How can a binder grip a surface where acidic and basic side chains crowd around a few nonpolar ones? It must pair charges and cover hydrophobic groups without stranding polar atoms away from water. Here a nanobody faces that problem on an HTH LytTR-type domain-containing protein from Lachnospiraceae. All structures and outcomes below are computed predictions, untested by experiment.

Target sequence: MGQVTLTFVEGEAALEPDEILYIETCRHKNIFHTKERTYSIYRKMDEIEALMEGMEFLRCHQSFLVNMRYIRKISSYVMTLTTGQELSVPKARYREVKRRYAEYLERDKR

Starting nanobody: QLQLVETGGGLVKPGGSLRLSCVVSGFRFRFSYLAWVRQAPGKELEWVSDIDVYLGAPYYADSVKGRFTISTDNAKNTLYLQMSSLKPEDTAVYYCARGRTPGLESLSYWGQGTQVTVSS

This is the structural model for those sequences.
């Protein structure tokens, strides 16, 4: 995967997909969480999800799009990240979210 | 060629210390999930510690917590395990391994192992 280049509120930035831990909806914008900082953008989560297609991100909640590399476990309607953060997984999405993560774990590495 | 090479094992008395090293080549170290796993004679594999290299987020098995420290040197593509207050129960072959995410079953690439023997 190459870099994702977007115009954020903070300015234009190019990010490697794996620098992005997860993307979170906050009010009218979406926040890209990286190790060093956050970046904000006014695009809708559905648009961002489409842009990240094929980059191993998982929509676990209407407000969260998570890089599957950073998932530690999914249990009891909670996704635990390798940071220790816990994100809610609604019942309506839970079965599909678990299926997608299981497929991710089974795929051969490049 | 992806490779993981462990060094630093040896014979040490109870209460002693050792530092294991694992040099990693052939993949992106920066975004790696790396682990130490051990196998005592006649026992199953036991996960010891892991770390997300990018985040620097270490985790430990209860049996080693407070005695072992996992760390990395990104410039040298090297994973470390500092072992202190060693016990005879720590006697095992120690493996360095890499996976996509945490969990023993997610580890896809393994080193050859290095022997640690804790004996009087």
């Amino acid at each position: 995967m190459g870099q994702v280049t977007l115009t954020f509120v903070e300015g234009e930035a190019a990010l490697e997909p794996d620098e992005i831990l997860y993307i979170e909806t906050c009010r009218h914008k979406n926040i890209f969480h990286t190790k060093e900082r956050t970046y904000s953008i006014y695009r809708k989560m559905d648009e961002i999800e489409a842009l990240m297609e094929g980059m191993e991100f998982l929509r676990c909640h209407q407000s969260f799009l998570v890089n599957m590399r950073y998932i530690r476990k999914i249990s009891s309607y909670v996704m635990t990240l390798t940071t220790g953060q816990e994100l809610s997984v609604p019942k309506a999405r839970y079965r599909e979210v678990k299926r997608r993560y299981a497929e991710y774990l089974e795929r051969d590495k490049r | 060629q992806l490779q993981l090479v462990e060094t630093g094992g040896g014979l040490v008395k109870p209460g002693g210390s050792l530092r294991l090293s694992c040099v990693v080549s052939g993949f992106r170290f920066r975004f790696s999930y790396l682990a130490w796993v051990r196998q005592a004679p006649g026992k199953e594999l036991e996960w010891v510690s892991d770390i997300d290299v990018y985040l620097g987020a270490p985790y430990y098995a209860d049996s080693v917590k407070g005695r072992f420290t996992i760390s990395t040197d990104n410039a040298k593509n090297t994973l470390y395990l500092q072992m202190s207050s060693l016990k005879p129960e720590d006697t095992a072959v120690y493996y360095c391994a890499r996976g996509r995410t945490p969990g023993l079953e997610s580890l896809s690439y393994w080193g050859q192992g290095t022997q640690v023997t804790v004996s009087s």

Numbering runs sequentially along each chain, not by an antibody scheme. Every edit is to the binder.

## Trial 1: Position 54

What happens when CDR2 loses a hydroxyl, through Tyr54 to Phe? Predicted affinity holds steady, and the starting design remains the current lead. Phe still lies against target Glu19, Lys35 and Tyr70, so the lost hydrogen bond to the Lys35 backbone seems dispensable.

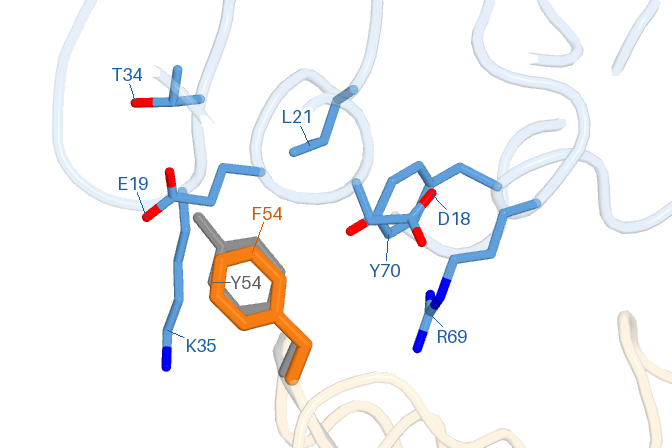
Tyr54 to Phe near target Glu19, Lys35 and Tyr70, with the old side chain gray, the new orange and target residues blue. Only one of the repeated predictions is pictured each time, with dashes for its possible hydrogen bonds; the discussion ignores those that don't recur across predictions.

## Trial 2: Position 100

What does Arg100 to Met do in CDR3? Predicted affinity falls sharply. Arg forms a salt bridge with target Glu56 and rests on Tyr104, whereas the variant cannot be placed reliably. The charge probably helps, despite nearby target Arg107.

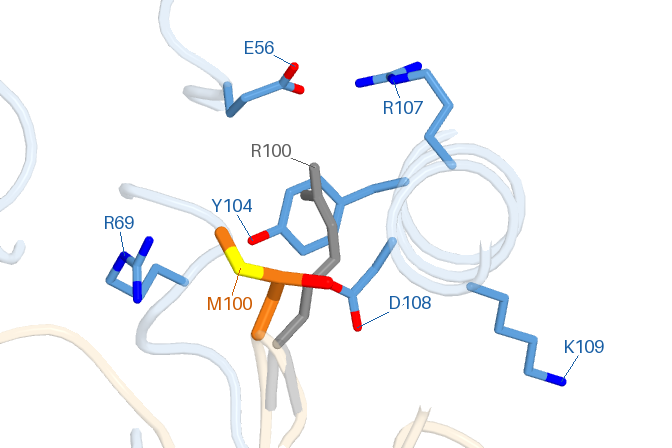
Arg100 to Met near target Glu56, Tyr104 and Arg107.

## Trial 3: Positions 50 and 54

How do Asp50 to Ala and Tyr54 to Glu fare together? The pair is strongly disfavored by the calculation, and no dependable binding geometry emerges. One edit removes a salt bridge to target Arg72; the other replaces a ring with an acid near target Glu19. Either could be responsible.

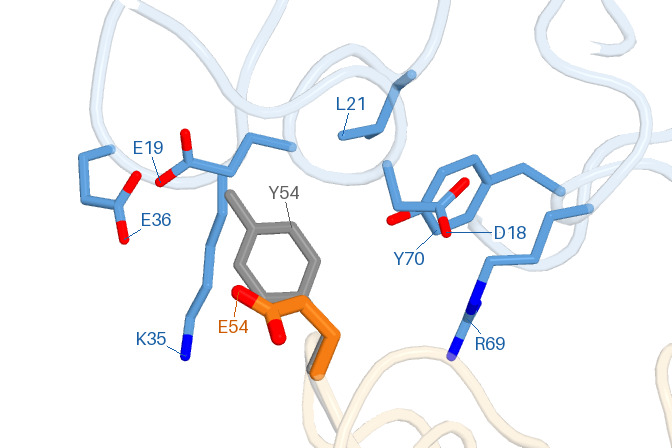
Tyr54 to Glu, overlaid on the earlier pose, near target Glu19 and Lys35.

## Trial 4: Positions 30 and 32

What follows from Arg30 to Gln and Ser32 to Gln in CDR1? Predicted affinity is about the same, and neither is kept. Position 30 loses salt bridges to target Glu16 and Glu19, while 32 still only grazes target Arg69. Those bridges may add little, perhaps because water competes for the charges.

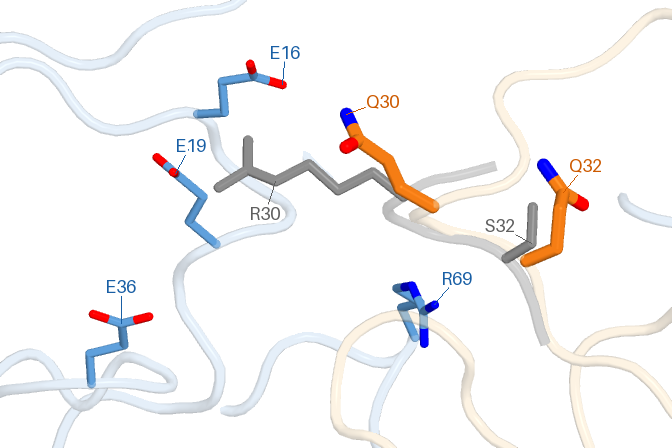
Arg30 to Gln and Ser32 to Gln near target Glu16, Glu19 and Arg69.

## Trial 5: Position 59

Does Tyr59 to Phe matter in CDR2? The calculation shows no real preference, so Tyr stays. Phe loses the hydrogen bond to the backbone of target Thr82 and most contact with Arg72, suggesting that neither is essential.

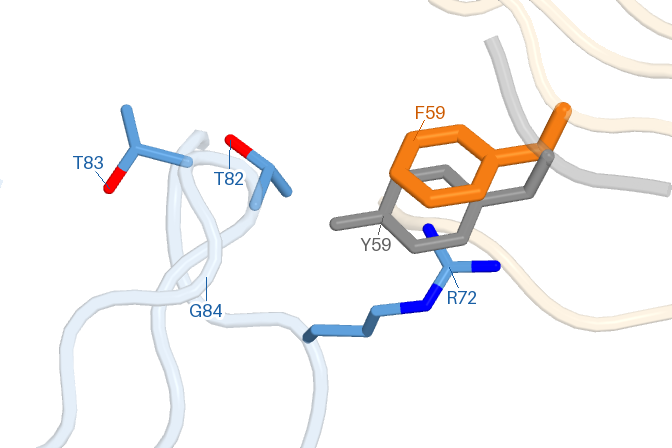
Tyr59 to Phe near target Arg72 and Thr82.

## Trial 6: Position 54

What about a positive charge, with Tyr54 to Lys? This variant is expected to be a much weaker binder. Its placement is uncertain, but a flexible, charged chain plausibly cannot replace a ring lying against target Lys35 and Tyr70.

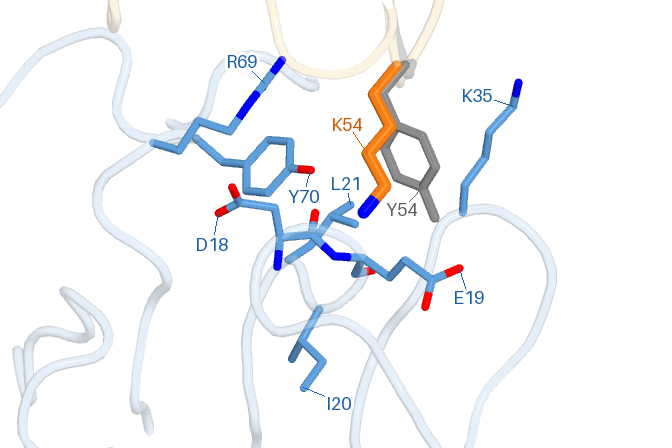
Tyr54 to Lys, overlaid on the earlier pose, near target Lys35 and Tyr70.

## Trial 7: Position 33

How does Tyr33 to Ile in CDR1 fare? Predicted affinity rises sharply, and this becomes the current lead. Tyr only brushes target Arg69, and Ile brushes Arg69 and Thr82, so direct contacts do not explain the gain.

The smaller side chain may let its neighbors resettle. Binder Asp52 now presses against target Thr82, and binder Arg100 and Thr101 hydrogen-bond to the target backbone at Tyr104 and Arg72, respectively. However, binder Pro102 loses its packing, and Arg100 its bridge to target Glu56.

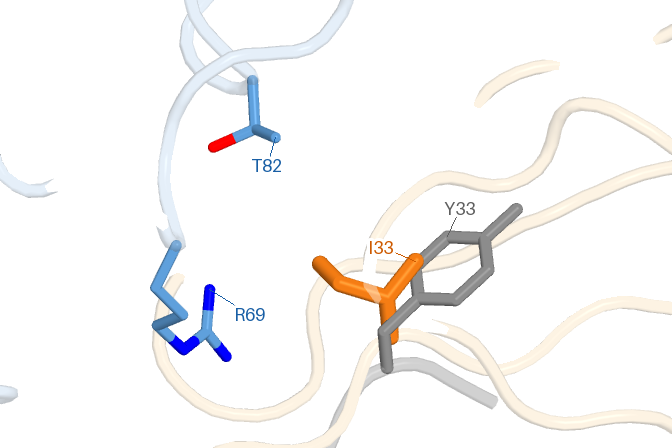
Tyr33 to Ile near target Arg69 and Thr82.

## Trial 8: Position 101

What comes of Thr101 to Trp in CDR3? It is heavily disfavored by the calculation. Trp leans on target Arg72 but gives up Thr's hydrogen bond there and its contact with target Leu105. Binder Asp50 also loses its salt bridge to target Arg72, suggesting that the bulky ring disturbs the surrounding interface.

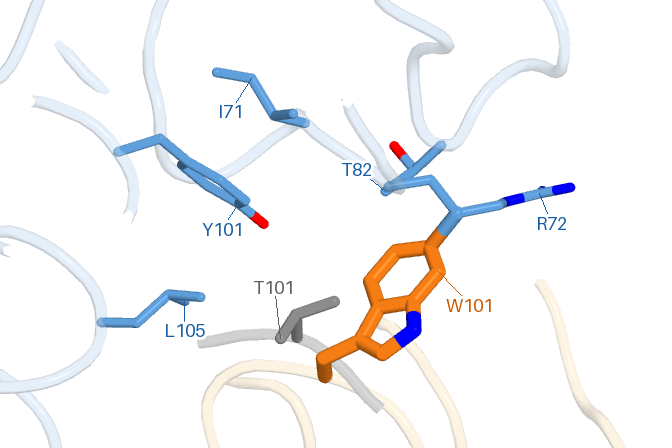
Thr101 to Trp near target Arg72 and Leu105.

## Trial 9: Positions 54 and 57

What if Tyr54 to Gln accompanies Ala57 to Leu? Predicted affinity falls. Leu gains contact with target Thr83, but Gln lacks the ring's packing against target Glu19, Lys35 and Tyr70. Losing the ring is a plausible cause, though the edits are not separated.

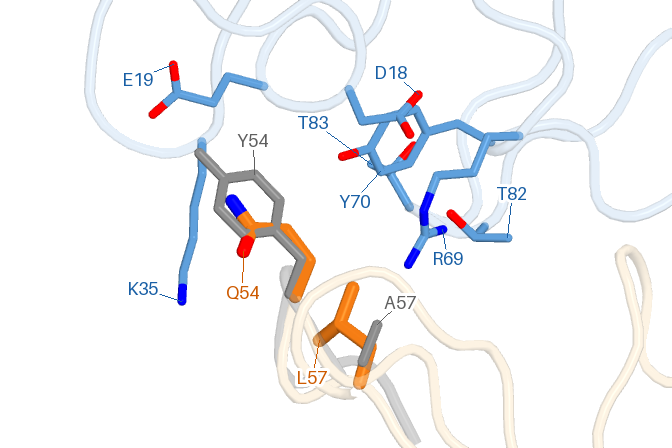
Tyr54 to Gln and Ala57 to Leu near target Lys35, Tyr70 and Thr83.

## Trial 10: Position 98

Does Arg98 to Lys in CDR3 make a difference? Expected binding is essentially unchanged, and Arg stays. Its salt bridge with target Asp108 dwindles to a glancing contact with Lys, so that pairing appears to contribute little.

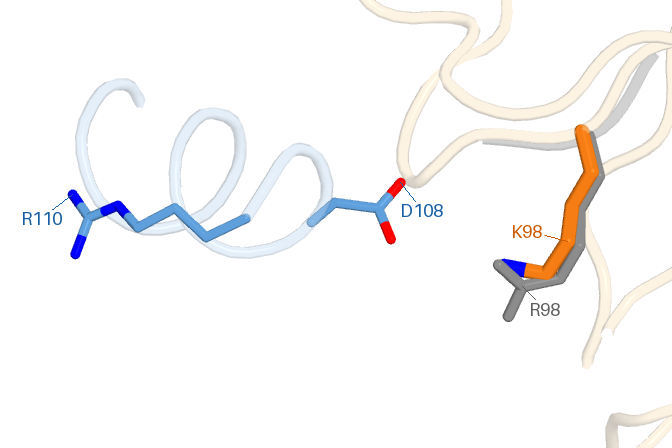
Arg98 to Lys near target Asp108 and Arg110.

## Trial 11: Position 52

What is the effect of Asp52 to Val in CDR2? The variant is expected to be a stronger binder and becomes the current lead. Asp pairs with target Arg69 and hydrogen-bonds to Thr82; Val instead nestles against target Tyr70 and Thr82, while binder Ile33 settles onto target Arg69. Stripping water from a carboxylate is costly, so nonpolar packing may be the better bargain here.

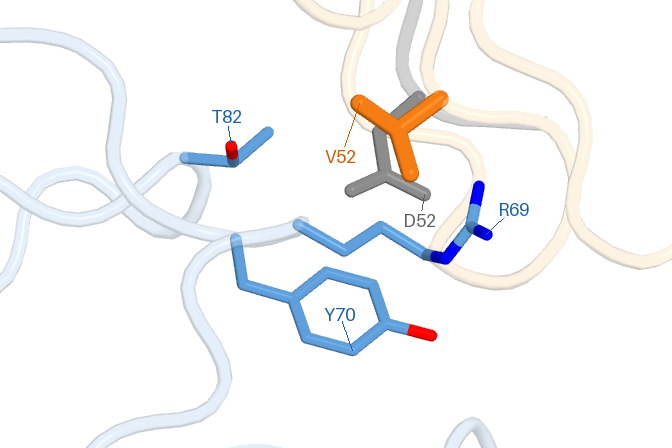
Asp52 to Val near target Arg69, Tyr70 and Thr82.

## Trial 12: Position 54

How is Tyr54 to Asp received? Predicted affinity falls steeply. Asp gains a salt bridge with target Lys35 but abandons the ring's packing against Glu19, Leu21, Lys35 and Tyr70. Binder Arg30 also trades target Glu16 and Glu19 for Glu36. The new charge pairs apparently cannot make up for the lost contacts.

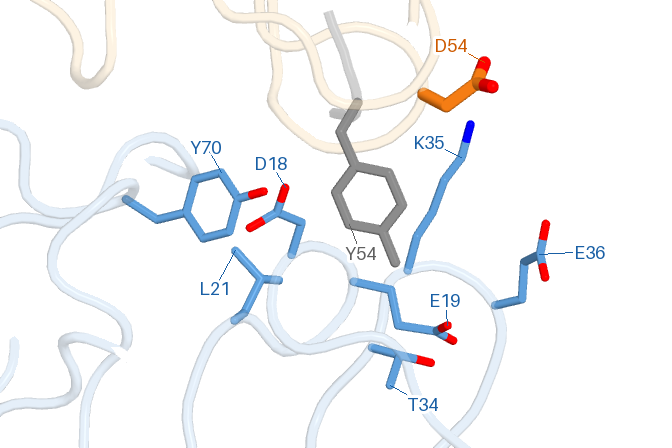
Tyr54 to Asp near target Glu19, Leu21, Lys35 and Tyr70.

## Trial 13: Position 31

What does a hydroxyl do in CDR1, with Phe31 to Tyr? A weaker binder is expected. Tyr adds a hydrogen bond to target Glu19 but loses Phe's packing against Glu16 and Arg69. Accommodating the hydroxyl may shift the ring off its seat.

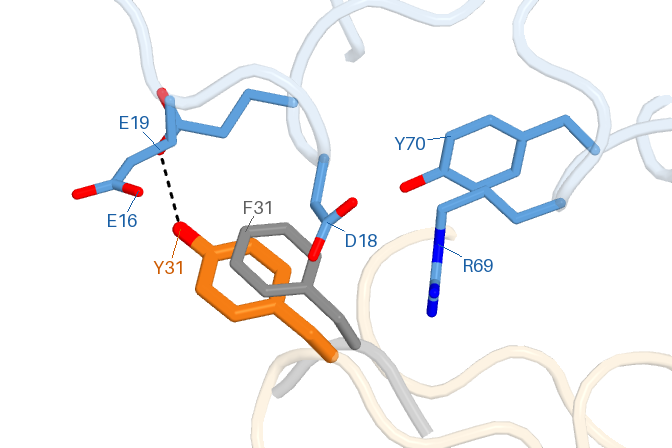
Phe31 to Tyr near target Glu16, Glu19 and Arg69.

## Trial 14: Positions 54 and 106

Where does Tyr54 to Phe with Ser106 to Ala take the design? Predicted affinity stays level, so neither is adopted. Phe preserves most of the ring's packing, and position 106 in CDR3 only skims the target with either side chain.

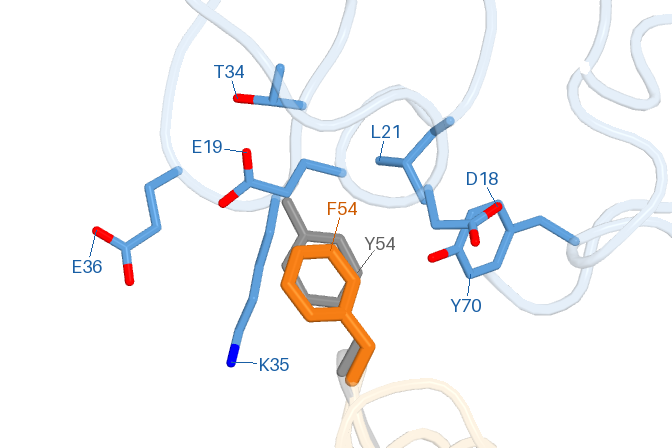
Tyr54 to Phe near target Glu19, Lys35 and Tyr70.

## Trial 15: Positions 54 and 101

And Tyr54 to Phe with Thr101 to Gly? This pair is favored by the calculation, and both edits enter the current lead. Gly loosens Thr's contact with target Leu105, while binder Arg100 and Pro102 gain packing against target Arg107 and Arg72, respectively. Since Phe alone makes no difference in the starting design, Gly may be helping by letting CDR3 bend, but it is never tried by itself.

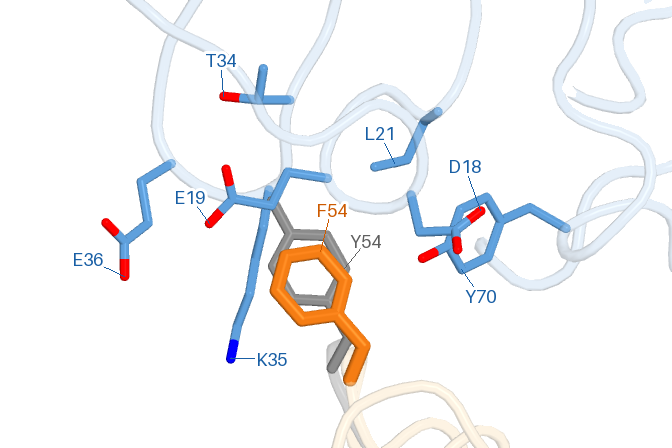
Tyr54 to Phe near target Glu19, Leu21, Lys35 and Tyr70.

## Trial 16: Position 55

Does moving a branch in CDR2, Leu55 to Ile, change anything? Computed affinity hardly moves, and Leu stays. Ile loses contact with target Lys35 but keeps Leu21, Tyr70 and Thr82, which seems sufficient.

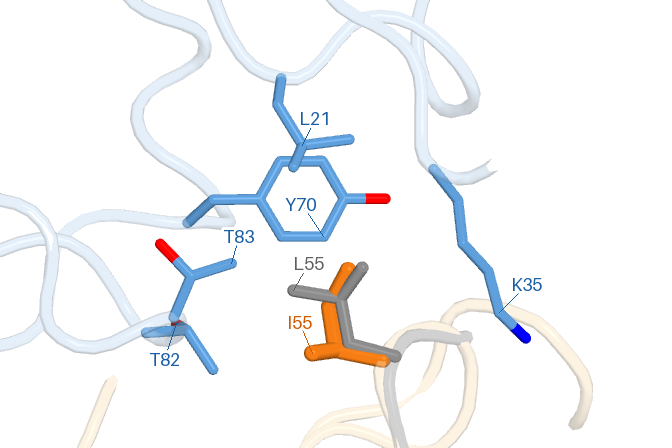
Leu55 to Ile near target Leu21, Tyr70 and Thr82.

## Trial 17: Position 55

How does Leu55 to Tyr compare? It is disfavored by the calculation. Tyr keeps Leu's partners, reaches target Thr83 and hydrogen-bonds to the backbone of target Lys35. Yet binder Phe54 loses contact with target Tyr70, so the adjacent rings may compete for space.

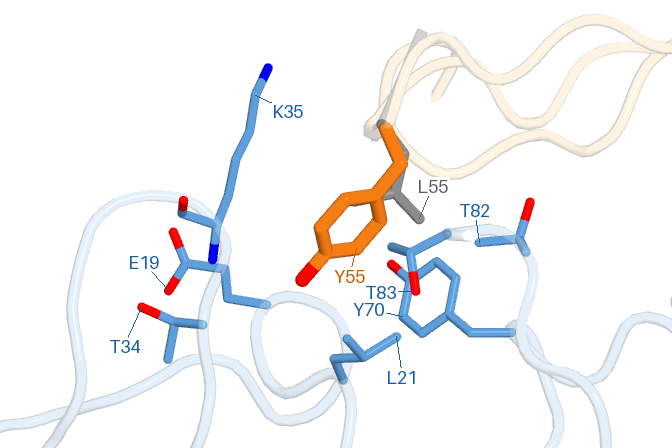
Leu55 to Tyr near target Lys35, Tyr70 and Thr83.

## Trial 18: Position 101

What results from Gly101 to Leu? There is a large fall in predicted affinity. Leu reaches target Arg72 and Leu105, but binder Arg100 and Tyr109 lose packing against target Arg107 and Asp108, respectively. As with Trp, bulk here probably displaces other contacts.

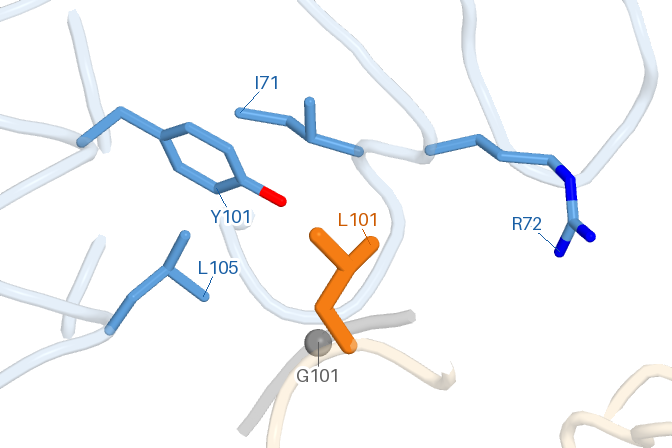
Gly101 to Leu near target Arg72 and Leu105.

## What the predictions favor

The best design carries Tyr33 to Ile, Asp52 to Val, Tyr54 to Phe and Thr101 to Gly, and is expected to be a much stronger binder than the start.

Final sequence: QLQLVETGGGLVKPGGSLRLSCVVSGFRFRFSILAWVRQAPGKELEWVSDIVVFLGAPYYADSVKGRFTISTDNAKNTLYLQMSSLKPEDTAVYYCARGRGPGLESLSYWGQGTQVTVSS

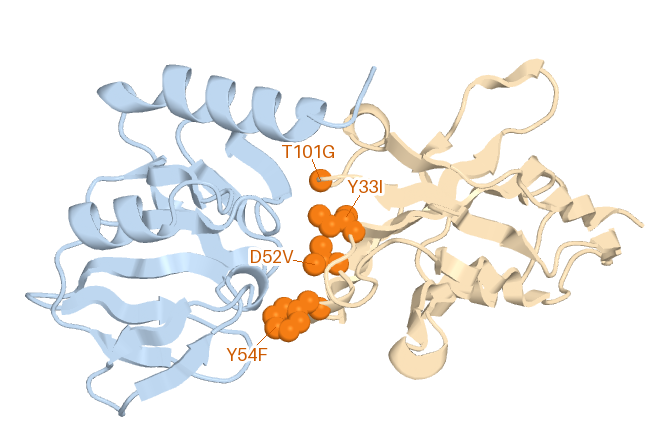
The final complex, with the target pale blue, the binder pale orange and side chains that differ from the start as orange spheres.

The predictions favor a nonpolar CDR2 cluster around target Leu21, Tyr70 and Thr82: Val at binder position 52, Phe or Tyr at 54, and Leu or Ile at 55. In CDR1 they favor Phe31 against the target's acidic stretch and Ile33 beside target Arg69. In CDR3 they favor Arg100, which bridges target Glu56 and Asp108, followed by a small residue, with Gly101 alongside Phe54 faring best.

They argue against a charge at binder position 54, Tyr at 31 or 55, Met at 100 and bulk at 101. On this charged surface, an added salt bridge or hydrogen bond is not predicted to help when it costs existing packing.